Shaping a minibinder for a SprT-like domain-containing protein

How does a small protein grip a surface where lysines and arginines crowd around a few aromatic rings? The charged side chains are flexible and comfortable in water, while the rings offer limited nonpolar area. This site, on a SprT-like domain-containing protein from Chloroflexota, poses that problem to an 86-residue minibinder. Nothing here is measured experimentally; structures and binding effects alike are computational predictions.

Target sequence: MSKPAFRVFFNDNKQWVNIHVANDPARFKRKNQCHAYYIAAETRKQRQGLFGYIYLSELNLSPMAHELVAHEVQHLIFDWVLTRKGMNINEKNEERIATMTGEISRRLWRKYERWSKPRTRKTPRKQRRTPRKTRKSI

Starting binder sequence: MEISEIFKILGEDLVDEIMLAFDNALEDPEFKKLVKSKGAKSNEDVARLAVDYVKERVGFNVPNDYMLYIAAKVVVDQSPDYLEQL

The predicted pose of the binder on its target:
């Protein structure tokens, strides 16, 4: 299984979703016949805190990428609330759901900022690793 | 101890950096050689080796190695077939 681009933690950091971003958006779209998708994790992995996976054909600051993220986060929220928790949508739960949606979105875009930039080693003791470069999109 | 308690103690940014370091270690060819040479047989073995590997190369300001192990175990468990693919 490929390594995620990053993880987004939610529900008081008890659960997280893995975010995957394709290297080749056109190939992703041809293979999957979609621009993005969400998949729930297996029960075993959910007991460990991994709730699911979001796969994006691209991740950048364009309006399209914002739409893809919002769409897939909505699938995650519906899965968490309506499918896995069995909760009814009501006045008591609506504010919690809206707050969690906002927090996941905010955390995702904060981690995008870090993911899109080169990393540096803090305290190397042996061989230093070459910093990775990420192309930025405006 | 759960990963959420470690977030409360260390903060989100440090935990993210720690987990990223473990992601990189699992992809590192030198670490893969170490795992094979040590005869790791479980995700727990891999996580313990990853803690030692990362500590030697990157210094994190954590109260104890168990917190690193908890983060390492979360990362390793996301690749349950890691040992089989070595």
């Amino acid at each position: 299984m490929s390594k995620p681009a990053f993880r987004v933690f939610f529900n008081d950091n008890k659960q997280w979703v893995n975010i995957h971003v394709a290297n080749d958006p056109a190939r992703f779209k041809r293979k999957n016949q979609c621009h993005a998708y969400y998949i729930a994790a297996e029960t075993r992995k959910q007991r460990q805190g991994l709730f699911g996976y979001i796969y994006l054909s691209e991740l950048n600051l364009s309006p399209m990428a914002h739409e893809l993220v919002a769409h897939e986060v909505q699938h995650l929220i519906f899965d968490w609330v309506l499918t896995r928790k069995g909760m009814n949508i009501n006045e008591k739960n609506e504010e919690r759901i809206a707050t969690m949606t906002g927090e996941i979105s905010r955390r995702l875009w904060r981690k995008y900022e870090r993911w899109s930039k080169p990393r540096t080693r803090k305290t190397p003791r042996k061989q230093r690793r070459t910093p990775r470069k990420t192309r930025k999109s405006i | 101890m759960e990963i959420s308690e470690i977030f409360k103690i260390l903060g989100e940014d440090l935990v993210d950096e720690i987990m990223l370091a473990f992601d990189n270690a699992l992809e590192d060819p030198e670490f893969k050689k170490l795992v094979k040479s040590k005869g790791a047989k479980s995700n727990e073995d891999v996580a313990r080796l990853a803690v030692d590997y990362v500590k030697e190369r990157v210094g994190f300001n954590v109260p104890n190695d168990y917190m690193l192990y908890i983060a390492a175990k979360v990362v390793v468990d996301q690749s349950p077939d890691y040992l089989e693919q070595l």

At the start, the binder's first helix lies against target F9, N13 and K14, its second runs past target K3, R7 and the helix bearing R107 to R114, and its fifth touches target W16. Mutations always refer to the binder. Each mutant is made from, and compared with, the parent sequence, meaning the best design so far.

Should the E17R/D23G/E27L/V75A mutant bind worse than the starting binder? Yes, it is predicted to be worse and is set aside. It cannot be placed reliably on the target. Of the replaced residues, only D23 has a firm role, lying against target K3 and forming a salt bridge with target R7. Glycine offers no side chain for either, although the other mutations may share the blame.

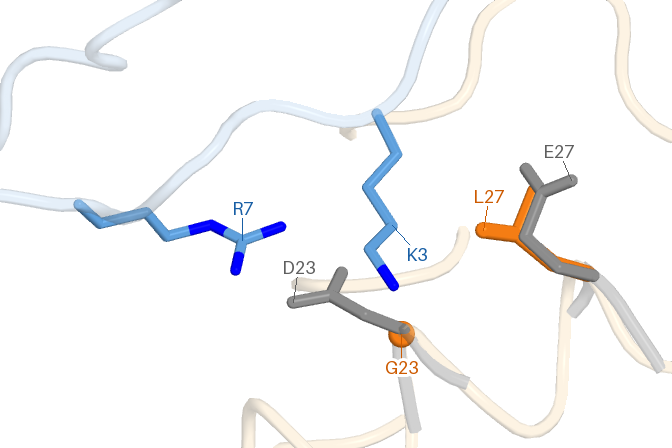
D23G and E27L, laid onto the parent's pose near target K3 and R7, with old side chains gray, new ones orange and target residues blue. Each close-up shows one of several predicted models, with close polar atoms joined by dashes; the text counts only contacts that most of the models share.

Assuming E27W were built, would it beat the parent sequence? Most likely, by the prediction, and it becomes the new parent. The glutamate in helix 2 only grazes target K3, whereas tryptophan rests against target M1, S2 and K3. Its broad ring plausibly helps by covering this end of the chain. The binder also shifts, bringing its I3 and F7 against target W16.

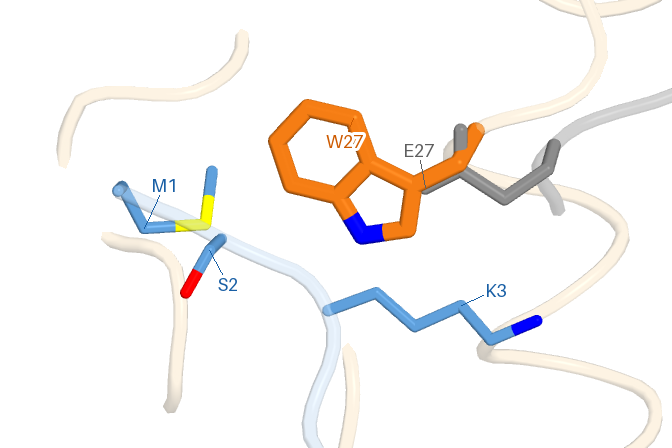
E27W beside target M1, S2 and K3.

Might N61D/P80D bind more poorly? No, predicted binding improves, and both mutations are carried forward. Loop position 61 has no lasting contact before or after. At loop position 80, a proline that brushes target K45 gives way to an aspartate pairing with target R44 and K45. Those salt bridges may outweigh repulsion from nearby target E42, though neither mutation is tested alone.

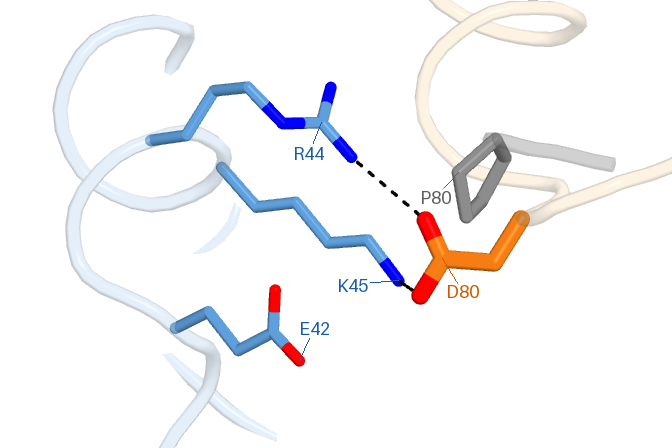
P80D among target E42, R44 and K45.

Should D16E/D80V bind worse than the parent sequence? Yes, it is computed to be far worse and is dropped. In helix 2, the longer acid at 16 keeps the salt bridge to target K111 but leaves target F9. Valine at 80 has no charge to offer target R44 and K45, and both bridges disappear. Either change could contribute.

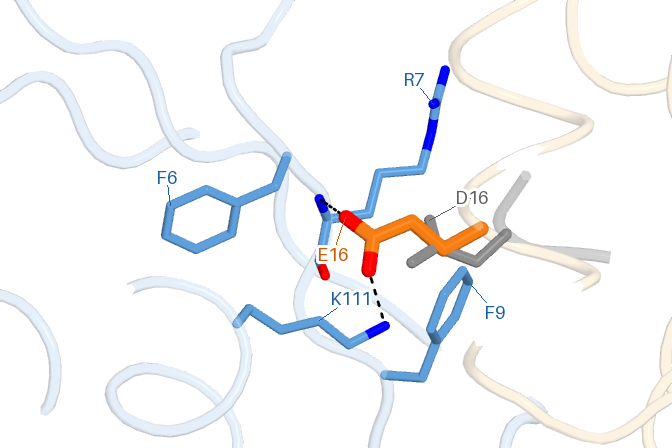
D16E with target F6, R7, F9 and K111.

If D16Q/S79D were made, would it outdo the parent sequence? Probably not; they are predicted to be even, and the parent stays. Glutamine at 16 trades the salt bridge with target K111 for a hydrogen bond to the backbone of target R7 and added contact with target F6 and R7, perhaps a fair exchange. Loop position 79 loses only a faint touch on target M1.

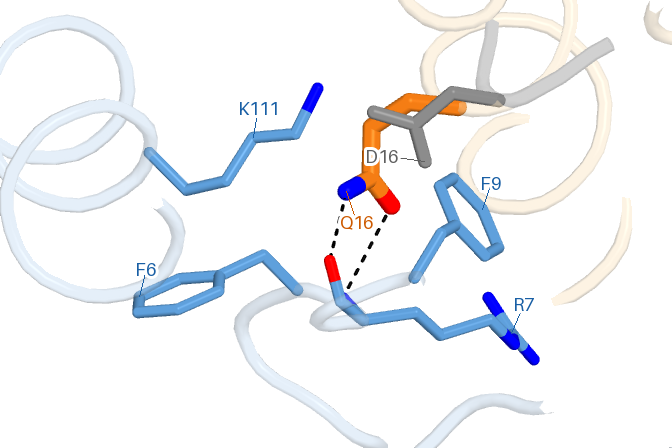
D16Q near target F6, R7, F9 and K111.

Might I6L/N24D/V58K/Q78E bind more weakly? Yes, poorer binding is expected, so the parent stands. Positions 6 and 58 make no lasting contact. Aspartate at 24 turns a hydrogen bond with target K3 into a salt bridge, and position 78, in helix 5, leaves target L50 to pair with target R7. The binder shifts, however, parting its E12 from target F9 and its V74 from target W16, which may cost more than the bridges return.

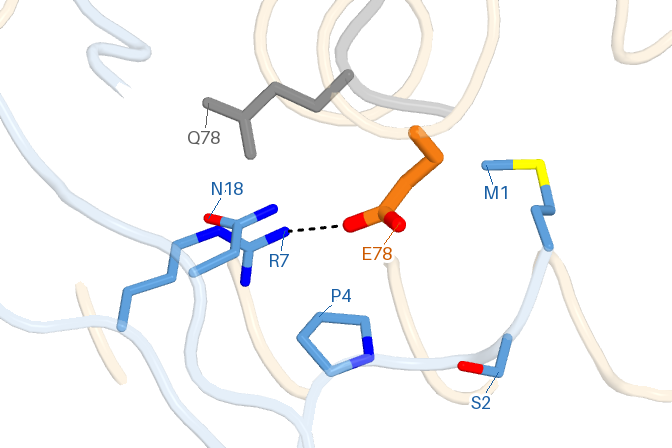
Q78E, with the old binder laid onto the new pose, near target M1, S2, P4, R7 and N18.

Should E12Q/D23V fall below the parent sequence? Yes, far below in predicted binding, and it is discarded. In the parent, E12 pairs with target R107 and D23 with target R7. Removing both charges plausibly loosens helix 2 at two points, but the modelled complex is too uncertain to show what replaces them.

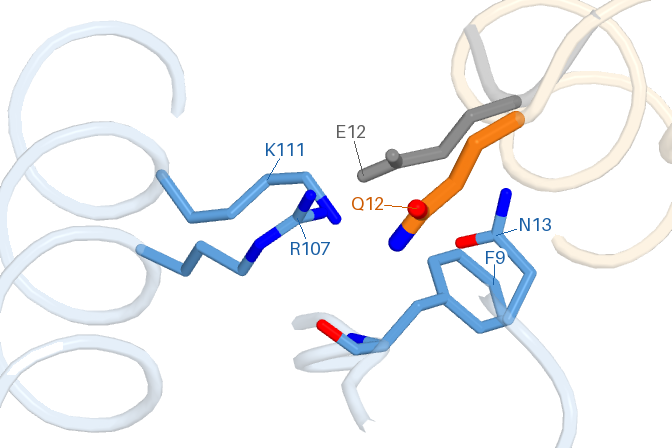
E12Q, laid onto the parent's pose near target F9, N13, R107 and K111.

Would F7I/D16Q, once built, beat the parent sequence? Most likely; it is expected to bind better and takes over as parent. Isoleucine in helix 1 meets target F9 and N13, as phenylalanine does, while glutamine again swaps target K111 for the backbone of target R7. Binder S4 gains contact with target N13 and K14. The smaller residue at 7 may let the helix settle differently, but its effect is not isolated.

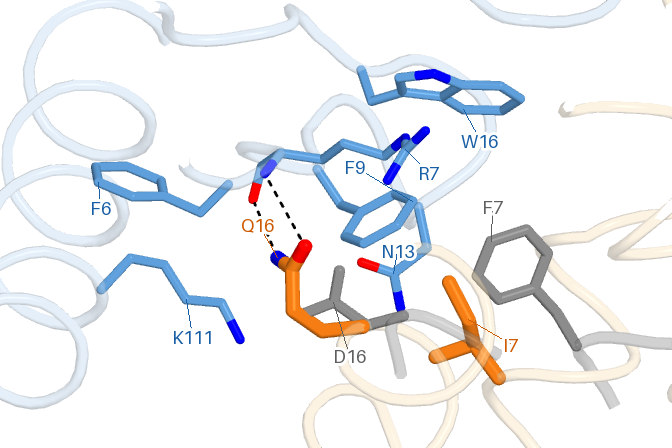
D16Q and F7I with target F6, R7, F9, N13, W16 and K111.

Might M19Q/K55Y bind more poorly? Yes, far poorer binding is predicted, and neither mutation is kept. No dependable placement emerges. In the parent, M19 lies along target R7, while K55, in helix 4, has no regular partner. Losing methionine's nonpolar contact seems the likelier cause, although tyrosine could also disturb the binder.

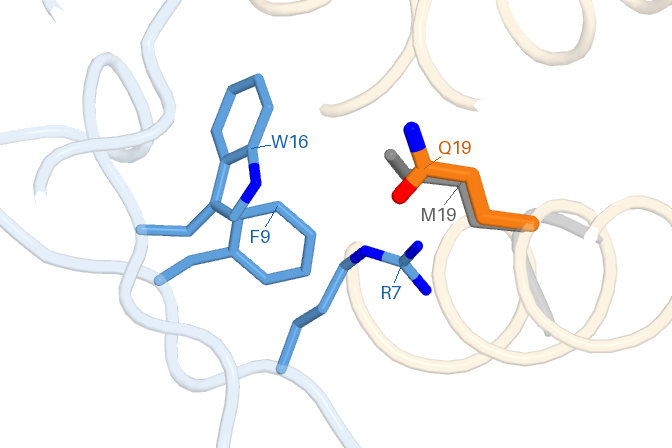
M19Q, laid onto the parent's pose near target R7, F9 and W16.

Should Q16D/E17D/N24D/W27E bind worse than the parent sequence? No, it is predicted to bind better, and all four are carried forward. Aspartate at 16 keeps the backbone hydrogen bond and adds salt bridges to target R7 and K111. D17 pairs with target R114, which glutamate only skims, and D24 pairs with target K3. E27 gives up tryptophan's packing for a hydrogen bond to the backbone of target K3. Together, these acids appear to match helix 2 to the positive surface opposite.

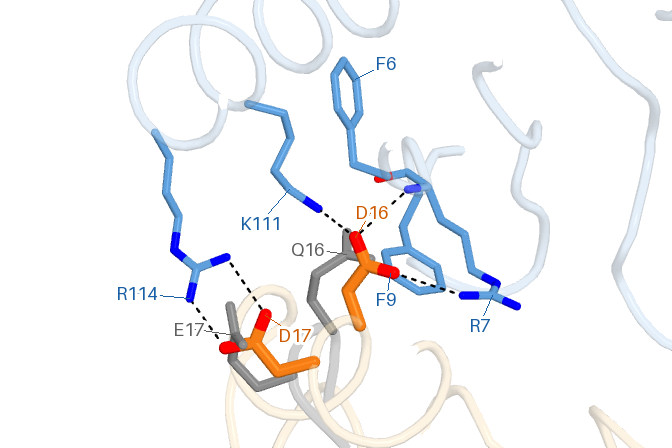
Q16D and E17D with target F6, R7, F9, K111 and R114.

Assuming D16Q/E56K were built, would it come out ahead? Probably not; it falls short in the prediction and is dropped. Glutamine holds the backbone hydrogen bond but forfeits the bridges to target R7 and K111. Unlike in earlier parents, aspartate here already makes that hydrogen bond, so glutamine may have nothing to add. E56K loses a glancing contact with target K126 and adds positive charge, which could also hurt.

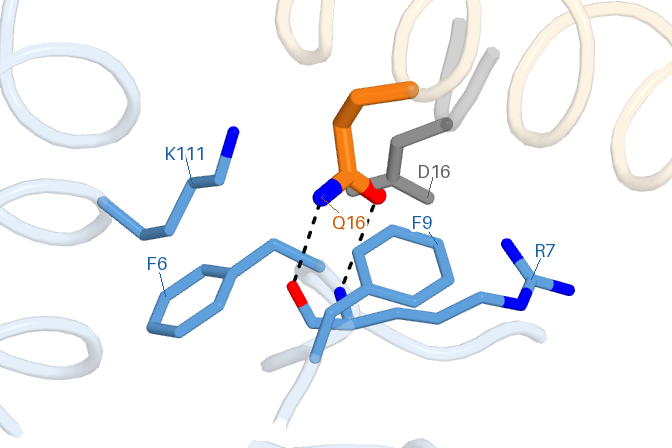
D16Q beside target F6, R7, F9 and K111.

Might E27S/S79L weaken binding? No, predicted binding is similar, and the parent sequence is retained. Serine at 27 loses the hydrogen bond to the backbone of target K3, and leucine at 79 merely brushes target M1 and R44. Both changes seem minor, unless they offset each other.

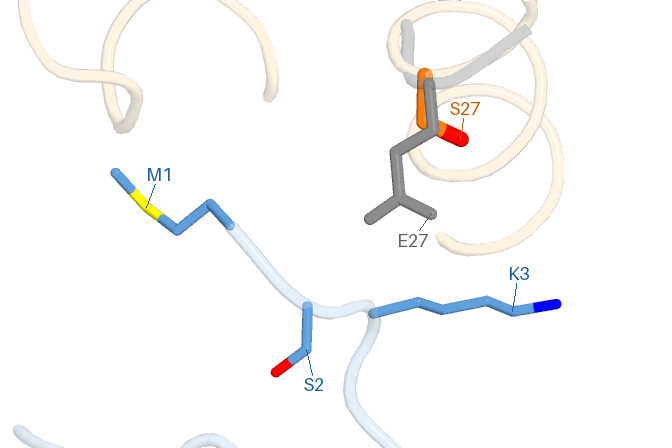
E27S near target M1, S2 and K3.

Should D23P bind worse than the parent sequence? Yes, it is modelled as far worse and is rejected. Proline loses both the contact with target K3 and the salt bridge to target R7. Lacking a backbone amide hydrogen, it may also distort helix 2.

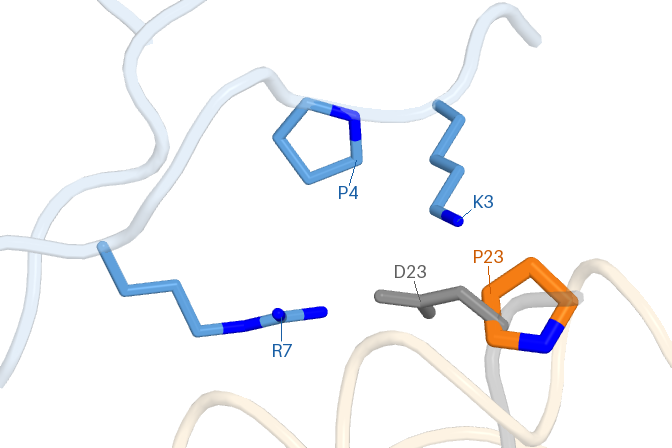
D23P with target K3, P4 and R7.

Would D23Y surpass the parent sequence? Probably not; it is predicted to fall far short and is set aside. Tyrosine rests against target K3 and P4 and hydrogen-bonds to target N18, but the bridge to target R7 is gone, and binder D16 loses its bond to that residue's backbone. Added bulk apparently cannot replace a well-placed charge here.

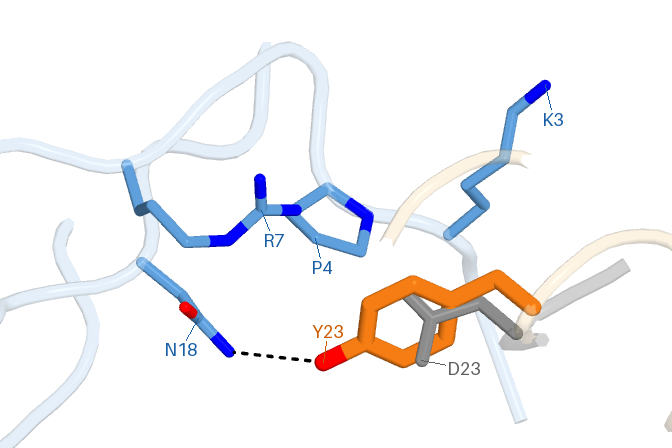
D23Y with target K3, P4, R7 and N18.

Might K55G/D80N bind less well? Yes, weaker binding is expected, and the parent stays. Asparagine resembles aspartate in shape but is neutral, and the salt bridge to target K45 disappears. Helix 5 also loses contacts with target W16, R44 and K45. That suggests charge matters at 80, although glycine at 55, with no lasting target contact, could destabilize helix 4.

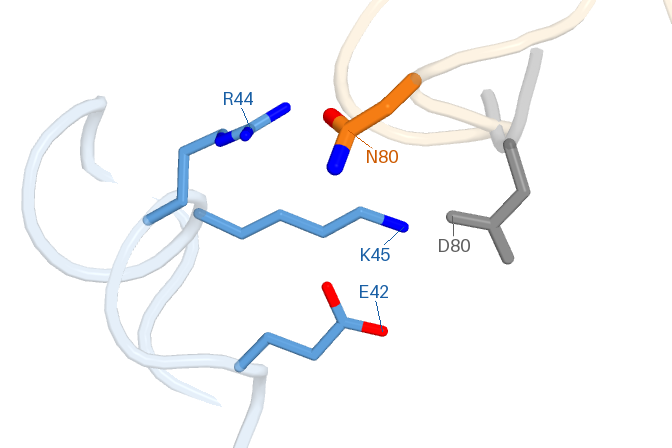
D80N near target E42, R44 and K45.

Should D17Q/L20E/E56D/D61Q trail the parent sequence? Yes, it is computed to bind worse and is not kept. Position 17 loses its bridge to target R114, and position 20 leaves target K3 and P4 to pair with target R119. Binder E12 and D13 also let go of target R110, while contacts at 56 and 61 are unchanged. The new pairings probably do not repay those losses.

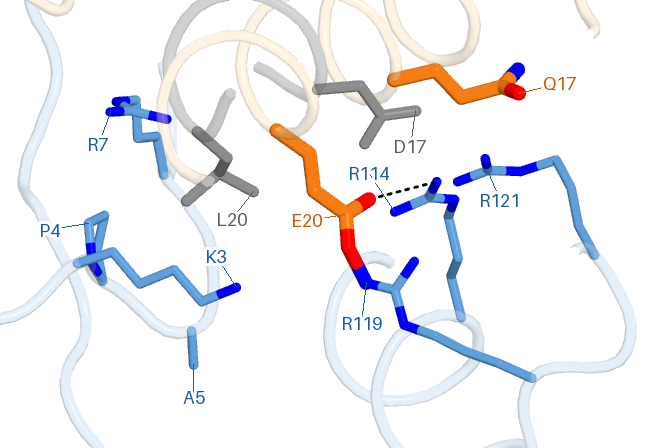
L20E and D17Q among target residues including K3, P4, R114 and R119.

If D16N/R57K/D61V/Q78R were made, would it beat the parent sequence? Probably not; predicted binding is worse, and the parent stands. Asparagine at 16 keeps the backbone hydrogen bond but loses the bridges to target R7 and K111. Position 57 loses only faint contacts, V61 meets target R128, and R78 adds contact with target W16 and Q48. Removing two acids and adding an arginine may outweigh those gains against so positive a surface.

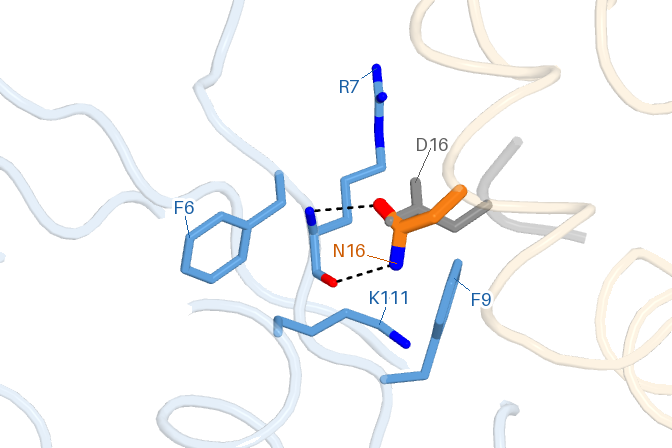
D16N with target F6, R7, F9 and K111.

Which design is best overall? It is the one carrying F7I/E17D/N24D/N61D/P80D, predicted to bind far better than the start, with a confidently modelled interface. Positions 16 and 27 are back at their starting residues.

Final binder sequence: MEISEIIKILGEDLVDDIMLAFDDALEDPEFKKLVKSKGAKSNEDVARLAVDYVKERVGFDVPNDYMLYIAAKVVVDQSDDYLEQL

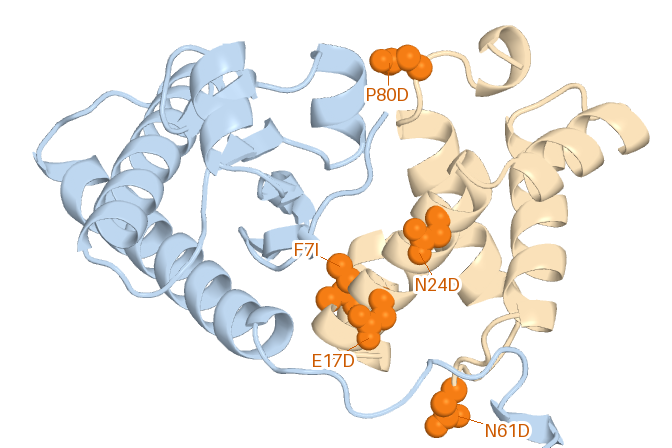
The final complex, with the target pale blue, the binder pale orange and side chains that differ from the start as orange spheres.

What does this target want from a binder? The predictions favor an acidic face on helix 2: E12, D13 and D17 toward target R107, R110 and R114, D16 between target R7 and K111, and D23 and D24 toward target R7 and K3. They also favor a loop aspartate at 80 beside target K45. Nonpolar side chains complete the modelled interface, with I3, I7, M19 and V74 around target F9 and W16, and L20 on target K3 and P4. Positions 27 and 79 appear more forgiving.

The predictions argue most clearly against replacing D23, since every mutant that does so fares worse. Less directly, because those mutations come in groups, they discourage neutral residues at 12 or 80, polar ones at 19 or 20, added positive charge, and an amide at 16 once aspartate holds both the target backbone and its salt bridges.